# Designing a nanobody against a Magnetospirillum STAS domain-containing protein

The target is a STAS domain-containing protein from Magnetospirillum: MQYKVQNDGNIALVVLEGQLDFSANDTFEKLLDTLKSSKPAKLVFDLSGLTTIDSVGLGLLYIASEDLQGVPVVLRNPQGYVARLLDLTDASKMFQIERM

The starting nanobody, numbered sequentially like the target: QVQLQESGGGLVQPGGSLRLSCAASGSFYDVLRMGWYRQTPGNQRELVATIRINGLTRYADSLKGRFTISRENAENTVYLQMNSLKPEDTAIYYCKYEGLDENLIFHRYWGQGTQVTVSS

Co-folded model of the target and the binder:
């Protein structure tokens, strides 16, 4: 997994690319440390470049939401299987999902 | 459903040690993270330590080096070893369980808490 953090005022935009799975644990932990330090008012994960996600990857997104409690988390432009997984797991109860 | 049973709290003198345990029972799901939090009267629960399924641990900065979280591989049980205890460590310690069910729906559970009192 690769990521890029783009700050737009109080909004943290995180562009995710590749595979969000067990192999992403260490990389995602570093990302979370950056996000906690910047204390954004809103967090956006751009999922347009995410090719795969599994149960571990979904869990990492939930952990981010728990760690940034009080910060709205938006999942933007999920593709293919990622979009289907988010719909089937009722992720909209925890996240705002944007499609463009 | 998951139920959490904390144990190992009690009264201890400053400089002493305690080992807390938290056993998870019930219908087990994919464990994402387990952890310990503590609360003093009039304050919010604060992080003590967490451990992820991959073994990654995190600690509150002020407690690093004195407290150690660990997890038994074959059990959904986590431990908190607390050394060099100080009066300011006096609190109710809560276990937290975070996991996904078989439908990948997120669940969080808290234990009932165990009192730790550090006093001469």
């Amino acid at each position: 997994m690769q990521y890029k953090v783009q700050n737009d005022g109080n909004i943290a935009l995180v562009v995710l690319e590749g595979q969000l799975d067990f192999s992403a644990n260490d990389t995602f932990e570093k990302l979370l440390d950056t996000l906690k330090s910047s204390k954004p008012a809103k967090l956006v994960f751009d999922l347009s470049g995410l090719t795969t996600i599994d149960s571990v990857g979904l869990g990492l997104l939930y952990i981010a939401s728990e760690d940034l409690q009080g910060v709205p988390v938006v999942l933007r432009n999920p593709q293919g299987y990622v979009a289907r997984l988010l719909d089937l797991t009722d992720a909209s109860k925890m996240f705002q999902i944007e499609r463009m | 459903q998951v139920q959490l049973q904390e144990s190992g709290g009690g009264l201890v003198q400053p400089g002493g040690s305690l080992r807390l345990s938290c056993a998870a029972s019930g219908s087990f799901y994919d464990v994402l993270r387990m952890g310990w939090y503590r609360q003093t009267p009039g304050n919010q629960r604060e992080l003590v330590a967490t451990i992820r399924i991959n073994g990654l641990t995190r600690y509150a900065d002020s407690l690093k080096g004195r407290f150690t979280i660990s997890r038994e591989n074959a059990e959904n049980t986590v431990y908190l070893q607390m050394n060099s205890l100080k009066p300011e460590d006096t609190a109710i310690y809560y276990c937290k369980y975070e996991g996904l069910d078989e439908n990948l729906i997120f669940h969080r559970y808290w234990g009932q808490g165990t009192q730790v009192t550090v006093s001469s």

All structures and outcomes described here come from computation, and none has been measured in an experiment.

1. What does I53F/F106Y do, when the binder's I53 in CDR2 has no steady target contact and its F106 in CDR3 lies against target Y62 and E66? The modelled interaction gets stronger, and this becomes the working design. Y106 keeps both contacts and adds target M94, while F53 has no steady partner. The tyrosine's extra reach may help, but the two substitutions are not tested separately.

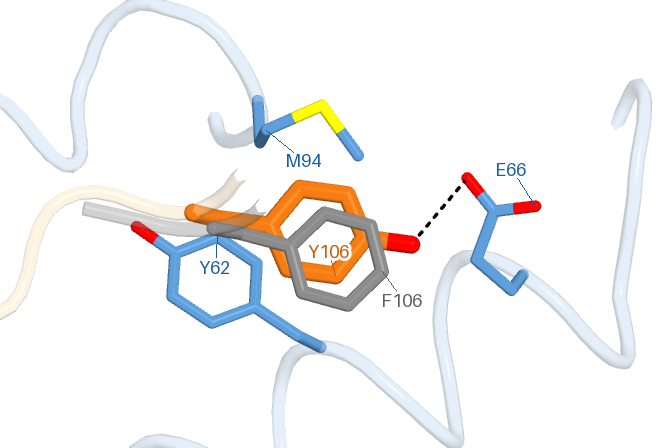
F106Y beside target Y62, E66 and M94, with the old side chain gray, the new one orange and target residues blue. Dashes in these pictures mark polar contacts in a single prediction; only those that persist from model to model count as bonds in the text.

2. Binder L32 in CDR1 rests on target G59, so how does L32Q fare? It weakens the modelled interaction, and leucine stays. Q32 still meets G59, but the surface over a helical glycine probably suits a compact hydrophobic group better than an amide that must shed water.

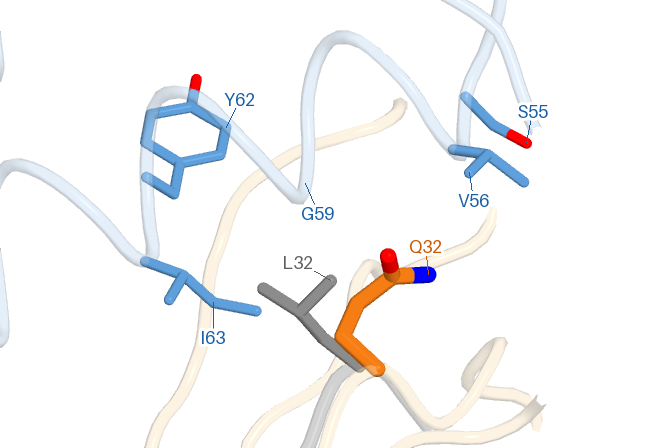
L32Q with target S55, V56, G59, Y62 and I63.

3. What follows from L56I/Y106D, where L56 in CDR2 grazes target D26 and Y106 covers target Y62, E66 and M94? The modelled interaction gets far weaker, and the pair is dropped. No reliable placement of the binder emerges. Trading a ring for a negative charge near target E66 is a plausible cause, though L56I may contribute.

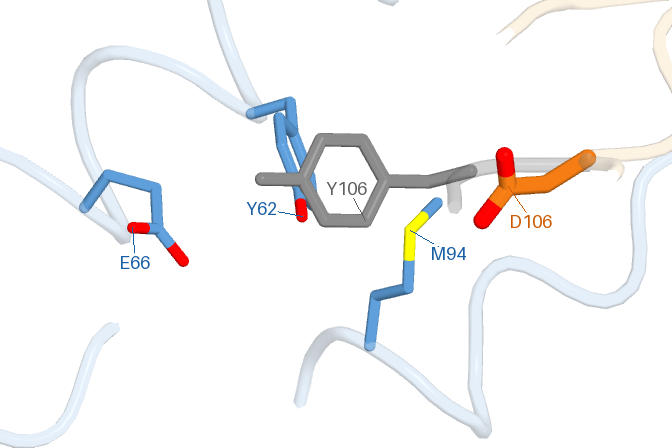
Y106D with target Y62, E66 and M94.

4. Binder R52 in CDR2 hydrogen-bonds to target N25, forms a salt bridge with target E29 and leans on target I63, so what does R52N do? The result is a weaker modelled interaction, and arginine stays. N52 keeps only the bond to N25. New contacts from F53 to target F22 and from L104 to target L58 apparently cannot replace arginine's charge and length.

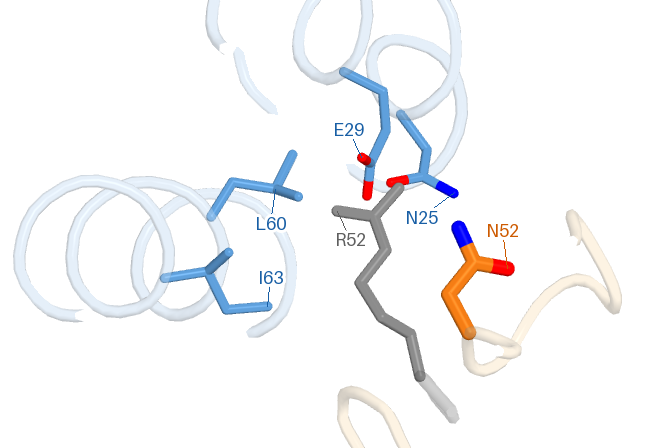
R52N with target N25, E29, L60 and I63.

5. What happens with M34T, at a CDR1 position that has no steady target contact? The modelled interaction weakens, so the step is discarded. T34 has no steady partner either, while binder D30 gains a hydrogen bond to target S55 and binder R108 stops nestling against target E66. The contacts give no clear explanation, although methionine may support the loop from within.

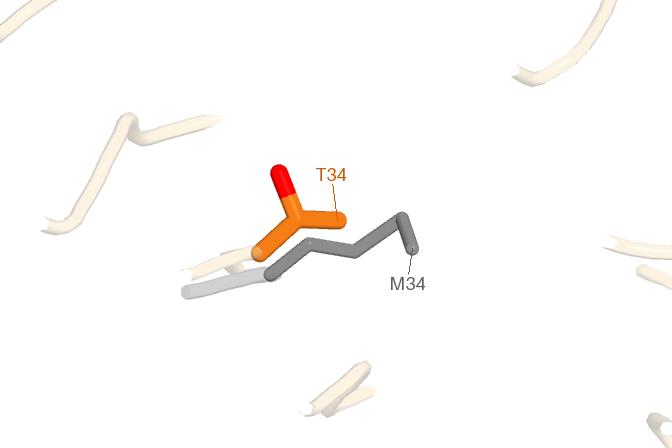
M34T, with no target residue close enough to be drawn.

6. In CDR3, L100 touches target S55 and Y62, and Y106 touches target Y62, E66 and M94, so where does L100S/Y106W lead? It makes the modelled interaction much weaker, and neither substitution is kept. S100 only brushes S55. W106 hydrogen-bonds to the S55 backbone and lies against target L58, G59 and Y62, leaving E66 and M94, while binder L104 loses target T89. Shrinking one side chain and enlarging another probably disturbs how the loop sits.

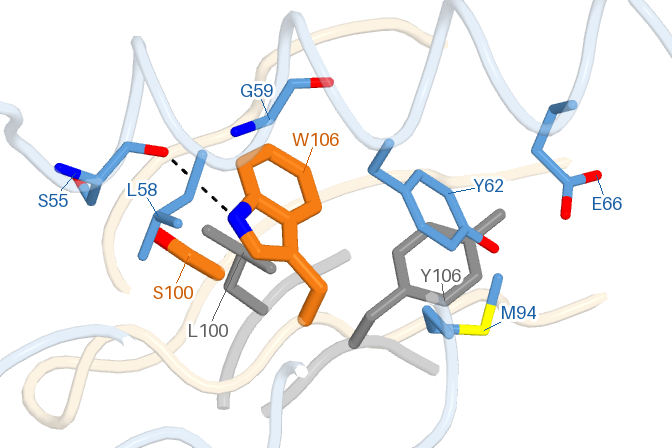
L100S/Y106W with target S55, L58, G59, Y62, E66 and M94.

7. How does the design respond to L104N, given that this CDR3 leucine sits against target S55 and T89? The modelled interaction gets far weaker, and leucine is retained. N104 keeps only T89, and binder Y106 loses target M94. Asparagine is close to leucine in size, so hydrophobic character is probably what matters here.

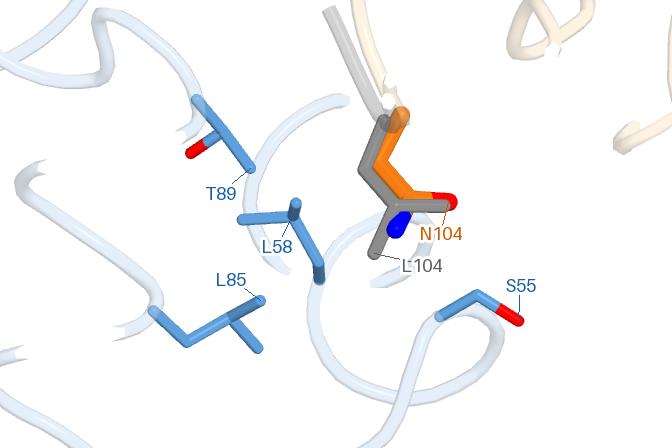
L104N with target S55, L58, L85 and T89.

8. With L32 on target G59 and L56 just reaching target D26, what comes of L32F/L56I? A weaker modelled interaction leaves the working design as it is. F32 adds target I63, I56 meets target E29 and binder D30 bonds to target S55, but binder L104 loses S55. The bulky ring may shift the binder, though the pairing leaves the cause open.

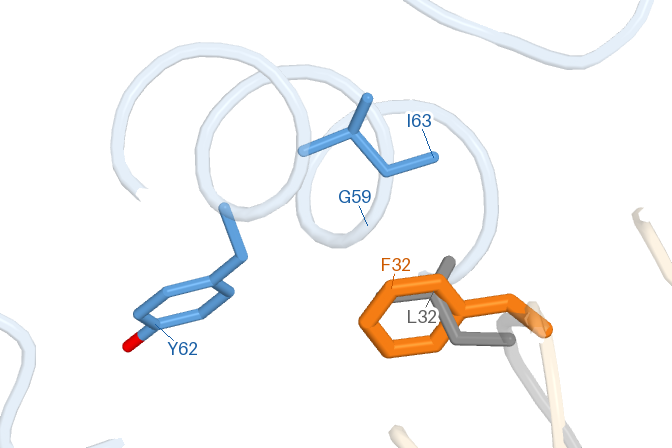
L32F with target G59, Y62 and I63.

9. What about R52H/Y106I, which changes both the arginine at target N25, E29 and I63 and the tyrosine at target Y62, E66 and M94? The modelled interaction weakens greatly, and the pair is set aside. The predicted complex is too uncertain to read contacts from. Histidine is shorter than arginine and mostly neutral, and isoleucine lacks a flat ring, so either or both could be responsible.

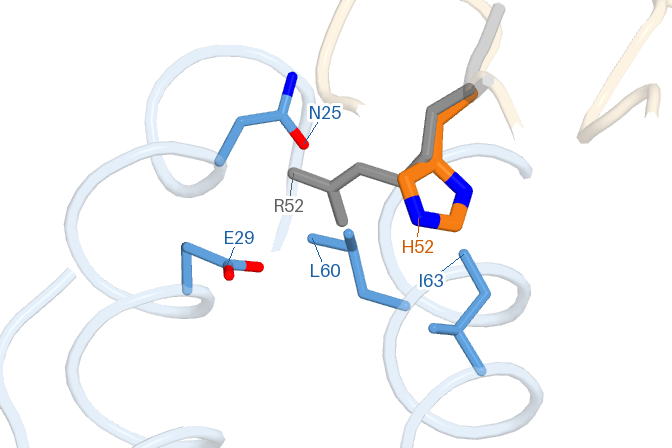
R52H with target N25, E29, L60 and I63.

10. Binder L32 contacts target G59, and N54 in CDR2 skims target N25, so what does L32I/N54D bring? The modelled interaction stays about the same, and the pair is not adopted. I32 touches target G59 and I63, D54 hydrogen-bonds to N25, and binder F53 gains target N25 and L60. Another compact hydrophobic residue seems tolerated at position 32, but added contacts need not mean a predicted gain.

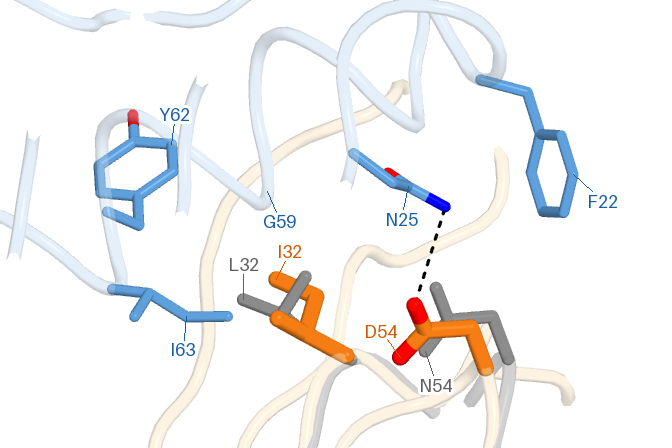
L32I/N54D with target F22, N25, G59, Y62 and I63.

11. What is the effect of L100H, at the leucine lying against target S55 and Y62? The modelled interaction gets weaker, so L100 remains. H100 meets target L58 instead, and binder Y106 loses target M94, although binder D30 and N54 gain contacts with target S55 and N25, respectively. A polar ring probably fits beside Y62 less well than leucine does.

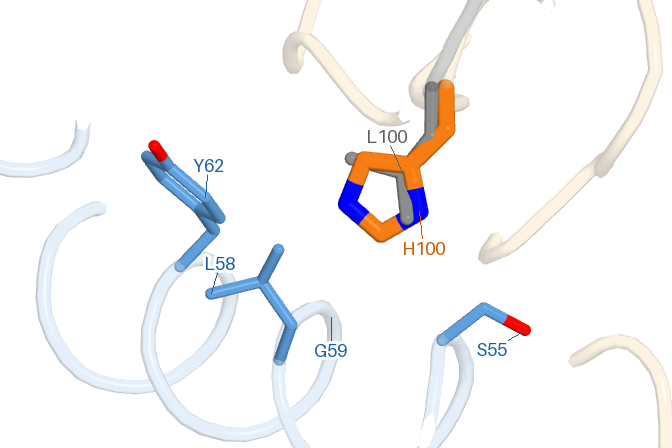
L100H with target S55, L58, G59 and Y62.

12. Binder E98 in CDR3 sits near another glutamate, target E66, so how does E98S turn out? The modelled interaction gets stronger, and S98 joins the working design. Serine hydrogen-bonds to E66, which gains a salt bridge with binder R33 while losing those with binder K96 and R108. Replacing charge repulsion with a hydrogen bond is the likely benefit.

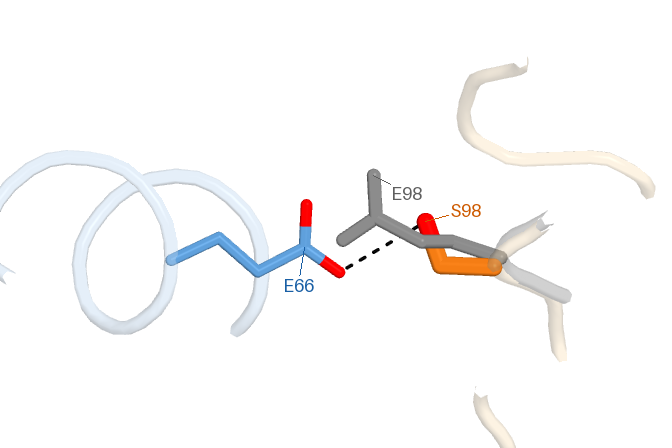
E98S with target E66.

13. With S98 in place and R52 still engaging target N25, E29 and I63, what does R52N do now? This time the modelled interaction is far weaker, and arginine again stays. N52 bonds only to target D26. Some contacts form elsewhere, but binder R33, I105 and Y106 lose target E66, T89 and M94, respectively. Losses in the other loops suggest that R52 helps position the whole binder.

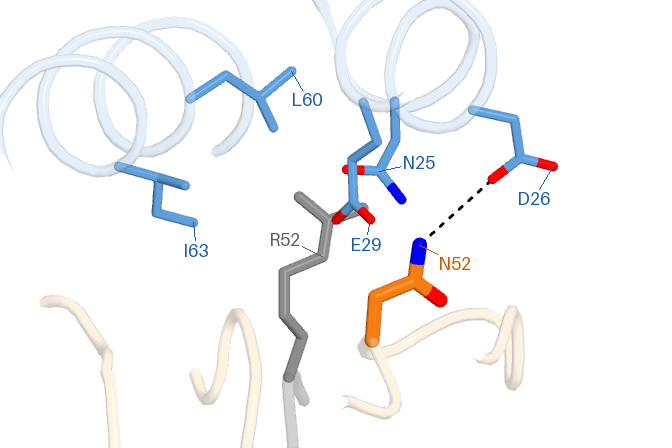
R52N with target N25, D26, E29, L60 and I63.

14. How does F28L/L56S fare, when F28 in CDR1 has no steady partner and L56 now rests on target E29? The modelled interaction is essentially unchanged, and the pair is not carried forward. L28 also lacks a steady contact, while S56 hydrogen-bonds to E29. Binder R58 trades its salt bridge with E29 for one with target D67, and binder L100 loses target S55. These gains and losses may cancel.

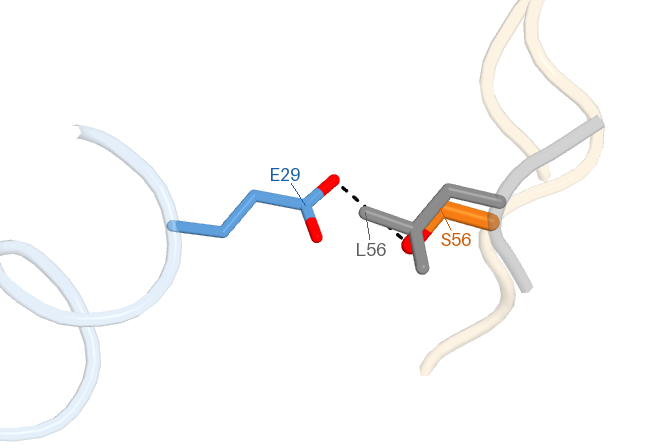
L56S with target E29.

15. Binder D30 in CDR1 hydrogen-bonds to target S55 and N54 grazes target N25, so what results from D30I/N54D? The pair strengthens the modelled interaction and enters the working design. I30 only brushes S55, and D54 sits near the like charge of target D26, so their own contacts do not explain the gain. Binder F53, however, settles against target F22, N25 and L60. Better burial of that ring is a plausible reason, though neither substitution can take the credit alone.

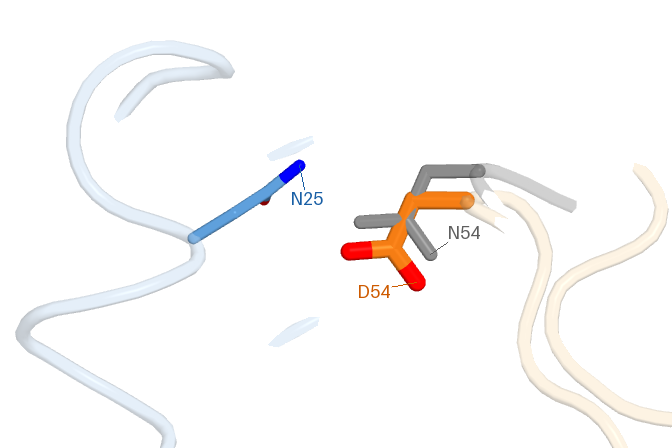
N54D with target N25.

16. What does L32M make of the leucine's contact with target G59? The modelled interaction gets weaker, and leucine is kept. M32 spreads over target G59, L60 and I63, and binder K96 and R108 regain target E66, but binder F53 loses I63 and Y106 loses target M94. The longer side chain may crowd F53 out of its preferred position.

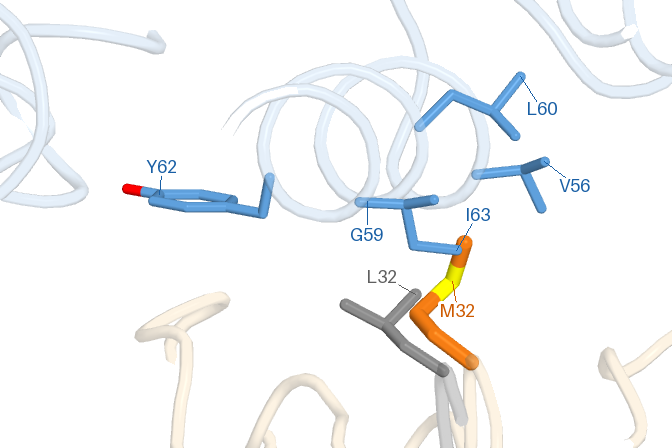
L32M with target V56, G59, L60, Y62 and I63.

17. With F53 against target F22, N25, V56, L60 and I63, and L56 against target E29, what follows from F53G/L56S? It weakens the modelled interaction and is dropped. Neither new residue holds a steady contact, and binder R52 loses I63, although binder L100 gains target L58. Since L56S is part of a neutral pair in step 14, removing the ring is the likelier cause.

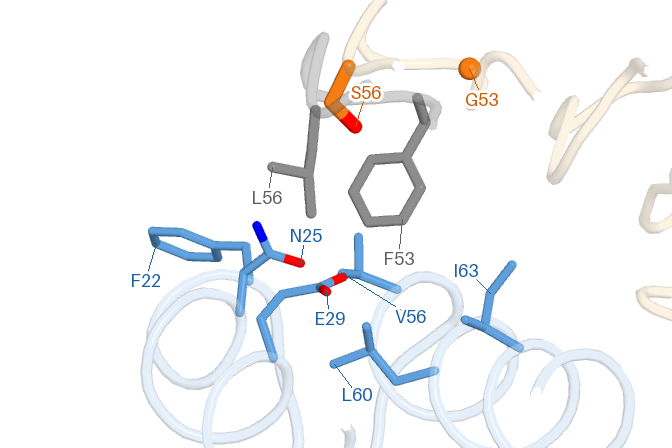
F53G/L56S with target F22, N25, E29, V56, L60 and I63.

The best design carries D30I/I53F/N54D/E98S/F106Y, with a confidently predicted interface and a far stronger modelled interaction than the start: QVQLQESGGGLVQPGGSLRLSCAASGSFYIVLRMGWYRQTPGNQRELVATIRFDGLTRYADSLKGRFTISRENAENTVYLQMNSLKPEDTAIYYCKYSGLDENLIYHRYWGQGTQVTVSS

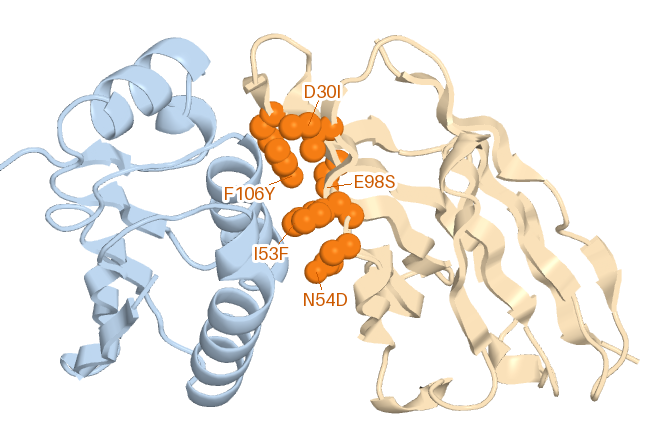
The final complex, with the target pale blue, the binder pale orange and the side chains changed by D30I/I53F/N54D/E98S/F106Y as orange spheres.

Against this target, the predictions favor hydrophobic contact with the helices, bordered by positive charge. Two binder rings cover much of the surface: F53 on the patch around target F22, V56, L60 and I63, and Y106 on target Y62, E66 and M94. Leucine suits binder position 100 beside target Y62 and position 104 beside target S55 and T89. Binder position 32, over target G59, does best with leucine or perhaps isoleucine.

For the target's acidic residues, the predictions favor a long, positive R52 reaching target E29 and a small, neutral hydrogen-bonding residue at binder position 98 beside target E66. Binder R33 pairs with target E66 and D67, and binder R58 with target E29 and D33, though neither is varied. I30 and D54 are supported only as a pair.

The predictions argue against an acid facing target E66, a shorter neutral residue at binder position 52, polar replacements for binder L32, L100 or L104, and longer or bulkier side chains at position 32, even when they touch more of the target.